Engineer: The target is a DUF1877 family protein from Corynebacterium.

Target sequence: MKQKLCAEYLRISDEEAARLVEVAAPAATSDGGTAGLVNDGAEKIILQHFVDVPDEDALDIDTDWESLLRTLTGNPIDGQALGDPLAEAILGADRVCRKPLSAVIRADRVGDVHQTLASIDLDARITDNGSLIDEATATQRYRELLAFYEETKAARSAVLVAIS

Starting minibinder: HLSDEEIIEIAKEMAKLPKSQAEEALNILDEIEPEVSKKSPEVKNIYYEYRRKVQRQKRIYILFVSVYGLPPN

This is the structural model for those sequences.
Amino acid sequence: MKQKLCAEYLRISDEEAARLVEVAAPAATSDGGTAGLVNDGAEKIILQHFVDVPDEDALDIDTDWESLLRTLTGNPIDGQALGDPLAEAILGADRVCRKPLSAVIRADRVGDVHQTLASIDLDARITDNGSLIDEATATQRYRELLAFYEETKAARSAVLVAIS
Amino acid sequence: HLSDEEIIEIAKEMAKLPKSQAEEALNILDEIEPEVSKKSPEVKNIYYEYRRKVQRQKRIYILFVSVYGLPPN
Repeated sequence: MKQKLCAEYLRISDEEAARLVEVAAPAATSDGGTAGLVNDGAEKIILQHFVDVPDEDALDIDTDWESLLRTLTGNPIDGQALGDPLAEAILGADRVCRKPLSAVIRADRVGDVHQTLASIDLDARITDNGSLIDEATATQRYRELLAFYEETKAARSAVLVAIS
Repeated sequence: HLSDEEIIEIAKEMAKLPKSQAEEALNILDEIEPEVSKKSPEVKNIYYEYRRKVQRQKRIYILFVSVYGLPPN
């Protein structure tokens, strides 16, 4: 029954975002050996945020995130890894979990992401890169994301992005 | 053809289902969504508010099973 992944954006404190990054970091063992493994604790923390975050601090853009990503970035295969703020606006910046695919945007990065997102001409991006969803829906989702990032910047908060 | 009251009641009932049934609840909500699109903004807002709750319940359920290997109840 599950056919496509949905993206949800949670406004969380920067302290909690920092905790997620720390917990998710690959462990380096004492002998210089590489664990290469993500700490399992990040998943439980992410679950608790979904349980606890009130609706006014969440934005759900359903399955539309993938079309928006392509429209905004053109082809973002490695845009998140390269720090492209438009890719980060959709996928998050610092990956913290693989299942669900999750990343955070630290509070000190939210302003840059918001500013970059606000600076684009969405109609021009739709023309240049296409849109897999109808343009009215794409415009609505873009405006919802923009408002979410603006509010998050004003709150001096971080973002947890979960795609599942 | 569904009335405003029927749409709101369906959405409310879907949001009350156990998390293990959230995916099926979303399927039911999606089946009635074309009727909702014809309604006033007030009815739409209520429907989508319940739909967002069901989507969140689905996400919690999937993640809980992934983390613990057991469904919540």

All structures and mutation effects here are inferred from computational predictions, not measured.

The first round changes binder Arg52 to Lys and Phe64 to Glu, both in helix 3. The starting design has no reliable placement on the target, so their original contacts are unknown. What happens?

Analyst: The pair is predicted to bind better and becomes the incumbent. Lys52 grazes target Asp60, and Glu64 rests against target Leu47. Since the mutations come together, neither can take the credit alone.

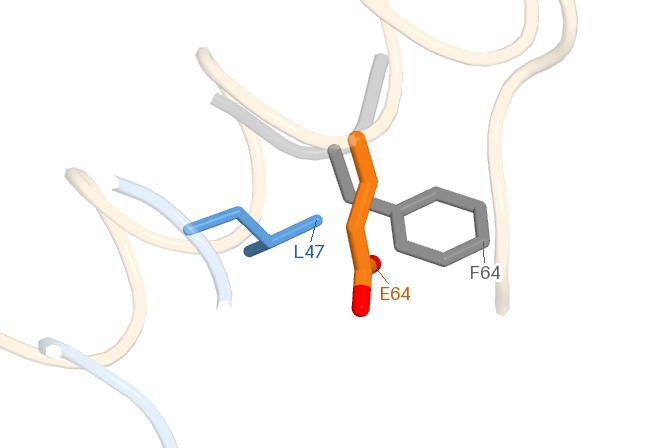
Binder Phe64 to Glu beside target Leu47, with the old side chain gray, the new one orange and target residues blue. Here and below, any dashes link polar atoms that lie close in one sampled model; the text goes by what most predictions agree on, which may be fewer bonds.

Engineer: Binder Leu63 nestles among target Glu43, Ile46, Leu47, Phe50 and Pro100. What about Leu63 to Glu?

Analyst: Predicted binding is far weaker, with no dependable pose. Burying a carboxylate in a largely hydrophobic patch, beside an acidic residue, is probably costly.

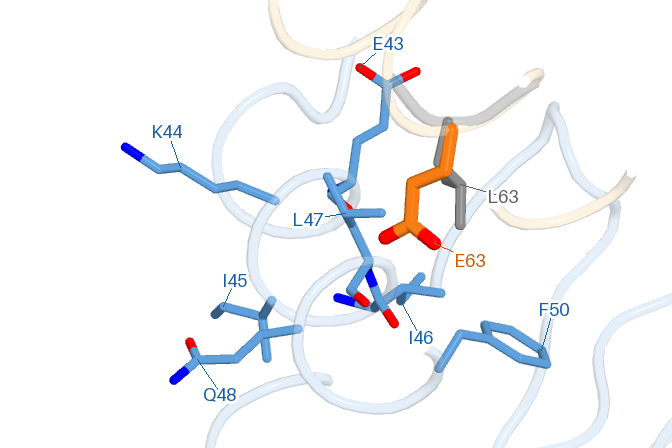
Leu63 to Glu, overlaid on the earlier pose, near target Glu43, Ile46, Leu47 and Phe50.

Engineer: Binder Glu64 lies against target Leu47. How does Glu64 to Asp fare?

Analyst: It comes out far behind in the prediction, and its placement becomes uncertain. The charge is unchanged, so glutamate's extra methylene may matter for reaching the leucine. Aspartate is also less favorable in helices.

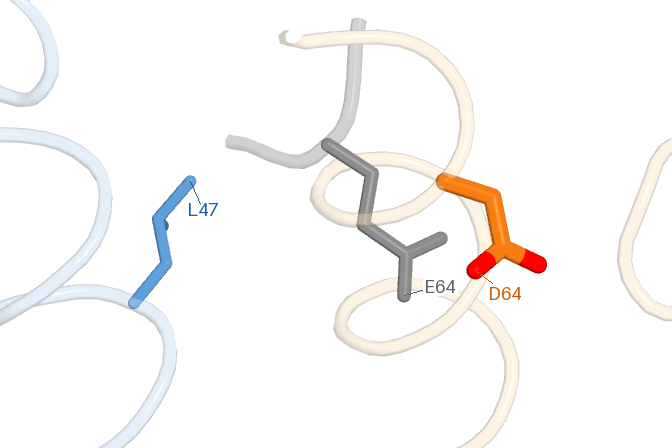
Glu64 to Asp beside target Leu47.

Engineer: Ser37, in binder helix 2, makes no consistent contact with the target. What does Ser37 to Lys do?

Analyst: It is expected to enhance affinity greatly and joins the incumbent. Lys37 has no lasting target contact either. Elsewhere, the backbone of binder Glu23 gains a hydrogen bond to target Gln3, while binder Arg59 loses a salt bridge to target Asp60. These shifts do not clearly explain the gain.

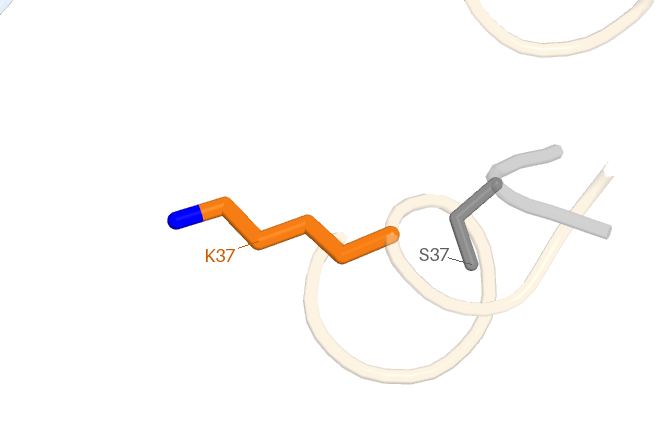
Ser37 to Lys, with no target residue close enough to draw.

Engineer: Back in helix 3, binder Lys58 hydrogen-bonds to target Gln3 and the backbone of target Ser164. And Lys58 to Ser?

Analyst: That is predicted to bind much worse, and no convincing pose emerges. Serine can form hydrogen bonds, but is probably too short to reach these partners.

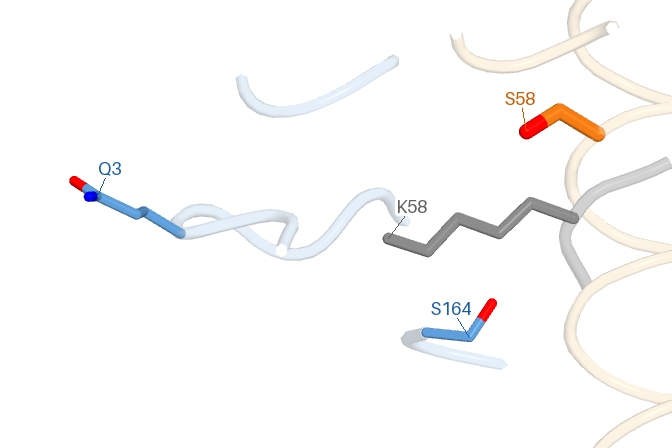
Lys58 to Ser with target Gln3 and Ser164.

Engineer: Farther along that helix, binder Val67 leans on target Glu43 and Lys44. What follows from Val67 to Asn?

Analyst: It is predicted to destabilize the complex severely, leaving the binding position unresolved. Valine probably covers the hydrocarbon stems of those charged residues, a job that suits a polar amide poorly.

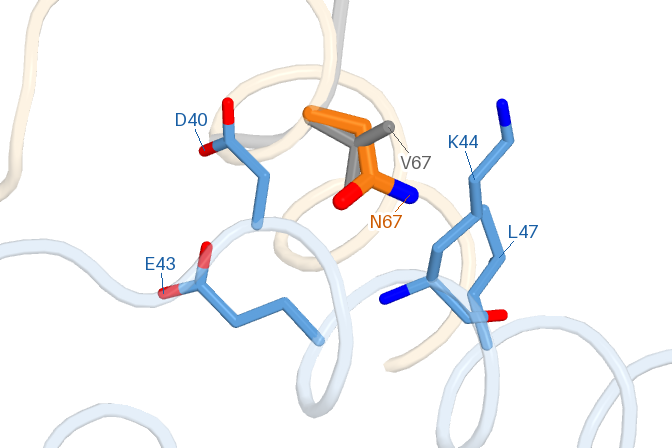
Val67 to Asn, overlaid on the earlier pose, near target Asp40, Glu43, Lys44 and Leu47.

Engineer: What about binder Lys58 to Leu, again replacing the partner of target Gln3 and Ser164?

Analyst: Predicted binding is much weaker. Leu58 only brushes target Ser164. Binder Glu23 and Asn27 also lose their hydrogen bonds to target Gln3, although binder Arg59 regains its salt bridge with target Asp60. Together with the serine result, this suggests that the position needs both reach and a hydrogen bond donor.

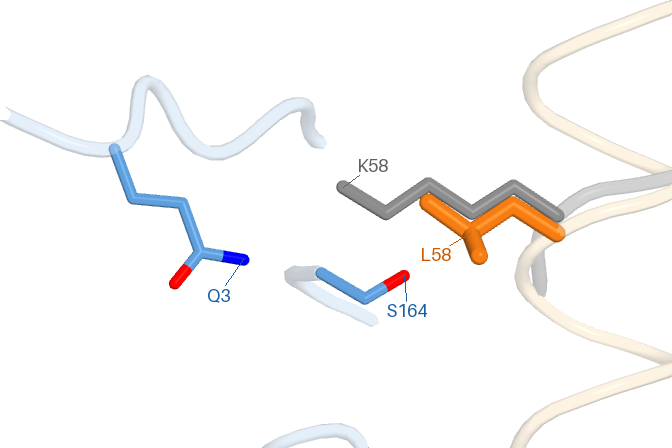
Lys58 to Leu with target Gln3 and Ser164.

Engineer: Binder Glu64 to Asn puts a neutral residue at the contact with target Leu47. How does it compare?

Analyst: It is predicted to bind worse than the incumbent. Asn64 still touches the leucine, so contacts alone do not explain the drop. Like aspartate, it is shorter than glutamate and less suited to a helix, which may contribute.

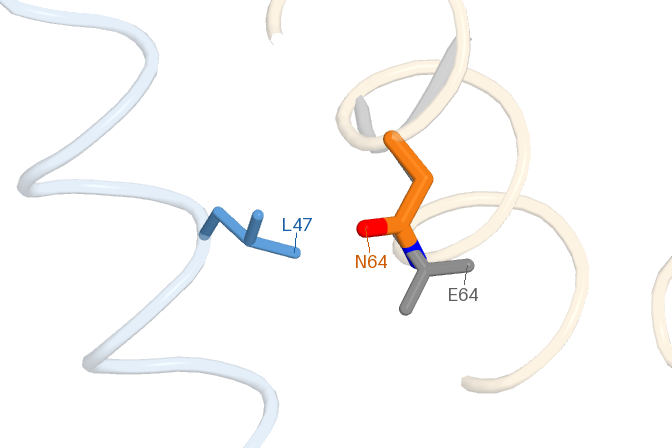
Glu64 to Asn beside target Leu47.

Engineer: This round pairs binder Arg56 to Phe with Glu64 to Arg. Arg56, in helix 3, lies against target Glu8 and Phe50, forming a salt bridge with the former and a hydrogen bond to the latter's backbone. Glu64 meets target Leu47. What is the result?

Analyst: The variant comes out far behind in the prediction, without a trustworthy pose. Phenylalanine cannot supply arginine's polar bonds, and position 64 reverses its charge. Either change, or both, could be responsible.

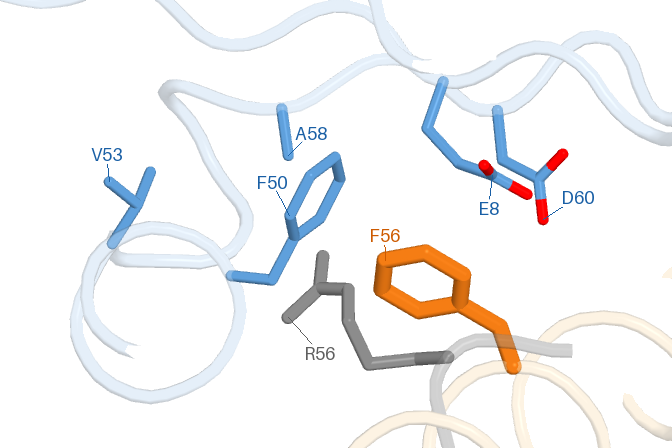
Arg56 to Phe near target Glu8, Phe50 and Asp60.

Engineer: On the same helix, binder Arg59 forms a salt bridge with target Glu8, touches target Phe50, and hydrogen-bonds to the target's Ser164 and Cys6 backbone. What about Arg59 to Trp?

Analyst: It is expected to reduce affinity sharply, and the binder cannot be placed reliably. A rigid, neutral indole probably cannot serve the several polar partners that arginine engages.

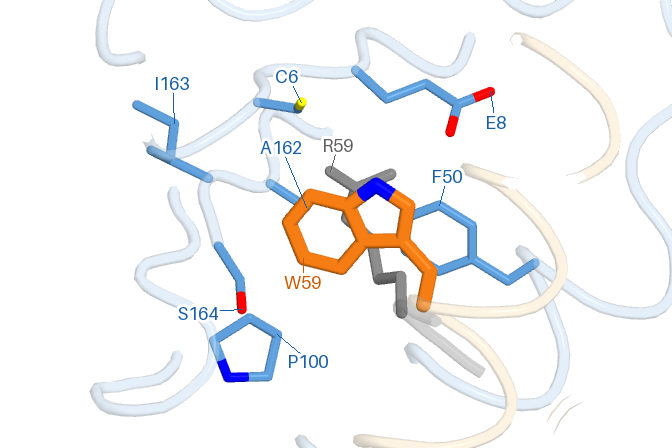
Arg59 to Trp among target Cys6, Glu8, Phe50 and Ser164.

Engineer: How does binder Arg56 to Met do at the site touching target Glu8 and Phe50?

Analyst: It is predicted to bind far worse, with no well-defined pose. Methionine is long and flexible but uncharged, which suggests that packing alone is insufficient here.

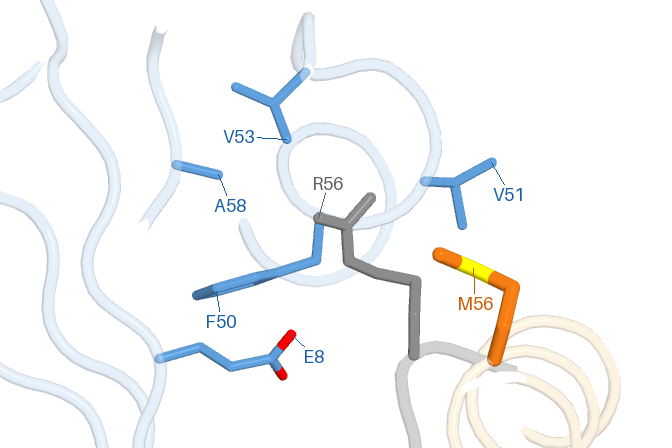
Arg56 to Met near target Glu8, Phe50 and Val51.

Engineer: In the incumbent, binder Lys52 rests on target Asp60, while Arg56 engages target Glu8 and Phe50. What if Lys52 to Ser accompanies Arg56 to Lys?

Analyst: Predicted binding is far weaker. Ser52 hydrogen-bonds to target Asp60, and Lys56 keeps the salt bridge with target Glu8 but has no contact with target Phe50. Binder Ile60 also loses contact with target Val51. Charge alone may not replace arginine, though this round cannot separate the two mutations.

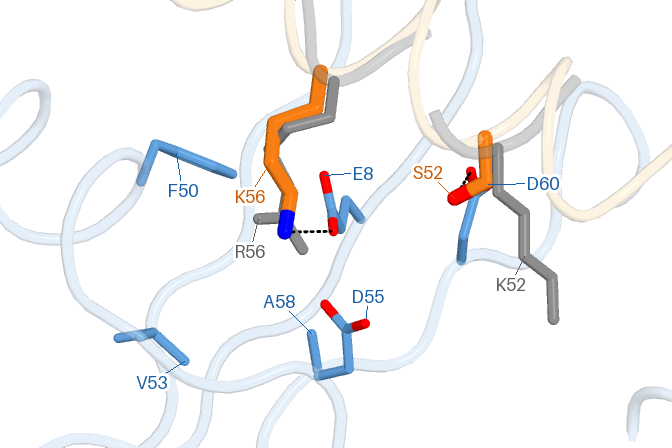
Arg56 to Lys and Lys52 to Ser near target Glu8, Phe50 and Asp60.

Engineer: Binder Leu63 now touches target Glu43, Ile46, Leu47 and Pro100. What does Leu63 to Arg bring?

Analyst: It is predicted to destabilize the complex greatly, and the pose is uncertain. With both charges faring poorly, this patch appears to want a nonpolar side chain.

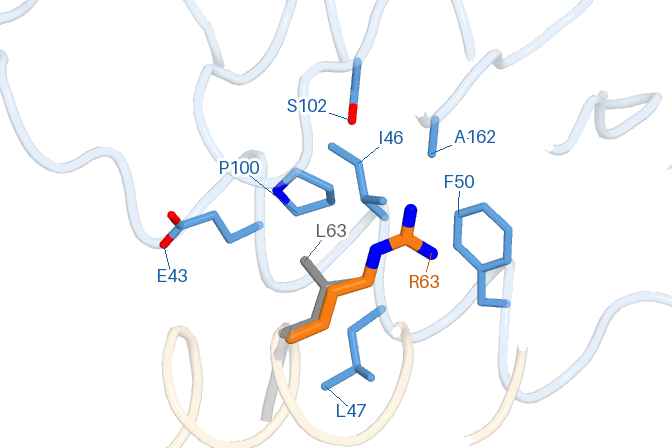
Leu63 to Arg, overlaid on the earlier pose, among target Glu43, Ile46, Leu47 and Pro100.

Engineer: And binder Val67 to Ile, where valine meets target Glu43 and Lys44?

Analyst: Predicted binding is essentially unchanged, so the incumbent keeps valine. Isoleucine preserves both contacts and also reaches target Leu47. The site seems to tolerate extra hydrophobic bulk without rewarding it.

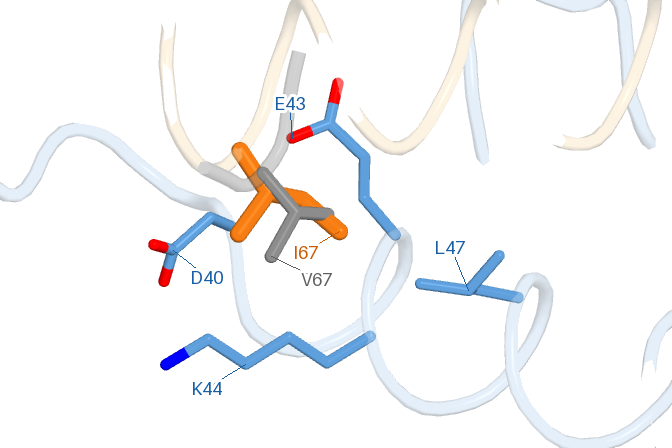
Val67 to Ile near target Asp40, Glu43, Lys44 and Leu47.

Engineer: Gln55, in binder helix 3, touches target Cys6 and hydrogen-bonds to target Asp62. What happens with Gln55 to Val?

Analyst: It comes out ahead in the prediction and is carried forward. Val55 keeps the cysteine contact and gives up the hydrogen bond. A compact nonpolar group may suit that surface, and the hydrogen bond may have offered little over bonding to water.

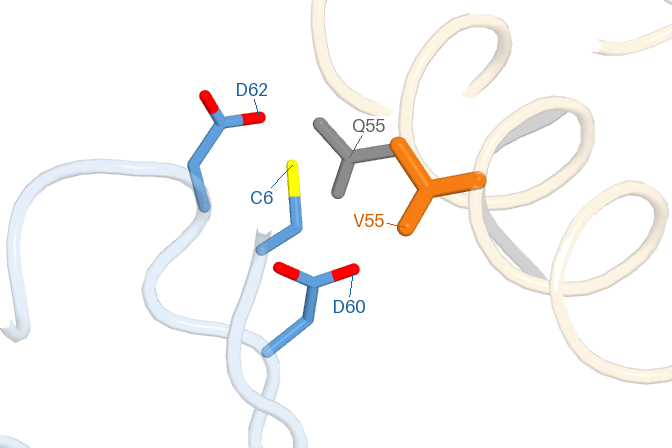
Gln55 to Val with target Cys6, Asp60 and Asp62.

Engineer: What about binder Arg56 to His, at the contact with target Glu8 and Phe50?

Analyst: Against the new incumbent, it is predicted to bind much worse and has no reliable placement. Histidine is shorter and mostly neutral, so it probably cannot maintain the salt bridge.

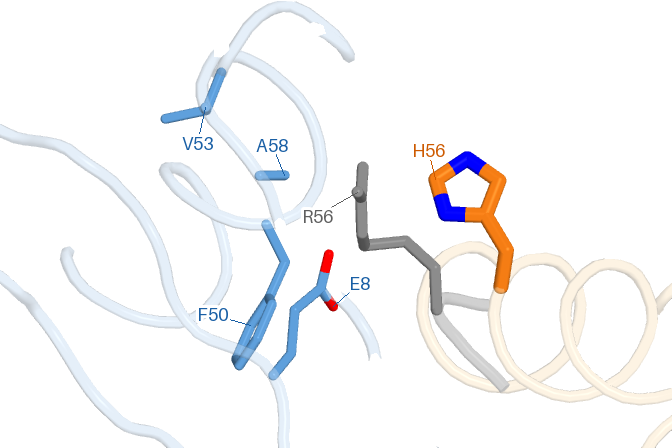
Arg56 to His near target Glu8, Phe50, Val53 and Ala58.

Engineer: And binder Arg56 to Gly, at that same contact?

Analyst: This is expected to reduce affinity greatly, again leaving the pose unresolved. Glycine removes the side chain altogether and may also loosen the helix.

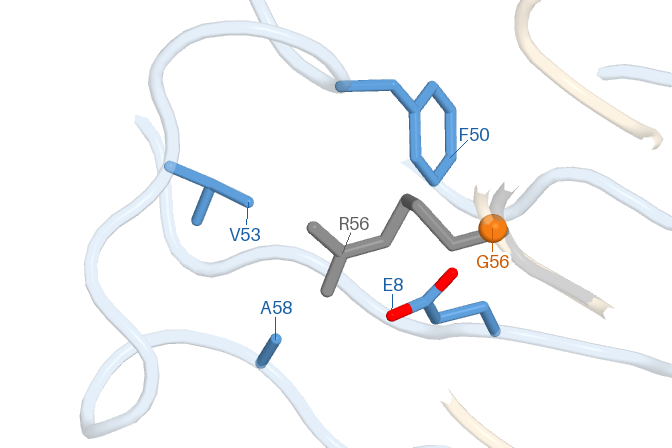
Arg56 to Gly, overlaid on the earlier pose, near target Glu8, Phe50, Val53 and Ala58.

Engineer: Which variant ranks highest overall?

Analyst: The one carrying Ser37 to Lys, Arg52 to Lys, Gln55 to Val and Phe64 to Glu. It is predicted to bind far better than the start, with a confidently modelled interface.

Final sequence: HLSDEEIIEIAKEMAKLPKSQAEEALNILDEIEPEVKKKSPEVKNIYYEYRKKVVRQKRIYILEVSVYGLPPN

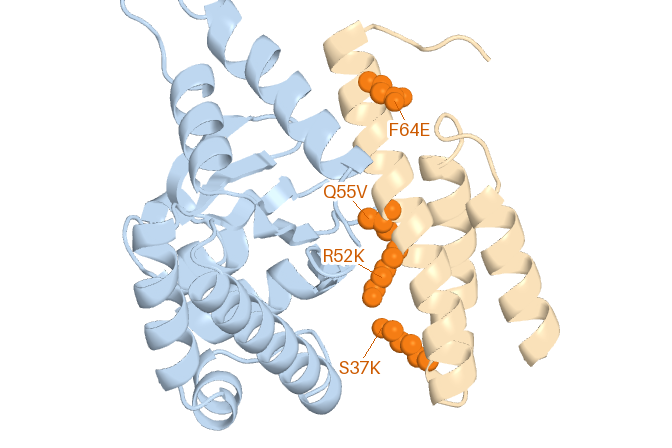
The whole final complex, with the target pale blue, the binder pale orange and side chains that differ from the start as orange spheres.

Engineer: What does this target want from a binder?

Analyst: The predictions favor an interface carried by binder helix 3, starting with long, basic side chains. Arg56 and Arg59 pair with target Glu8 and lie against target Phe50, while Lys58 donates hydrogen bonds to target Gln3 and Ser164. Binder Arg51 and Lys52 meet target Asp62 and Asp60, and helix 2 engages target Gln3 through Glu23, Leu26 and Asn27.

They also favor aliphatic binder residues: Val55 on target Cys6, Ile60 and Leu63 around target Leu47, and valine or isoleucine at position 67. Glutamate is the preferred residue among those tried at binder position 64, and lysine beats serine at 37 for reasons the contacts leave unclear.

On the binder, the predictions argue against replacing Arg56 or Arg59, removing the long donor at 58, putting either charge at 63, shortening 64, or placing a polar amide at 67.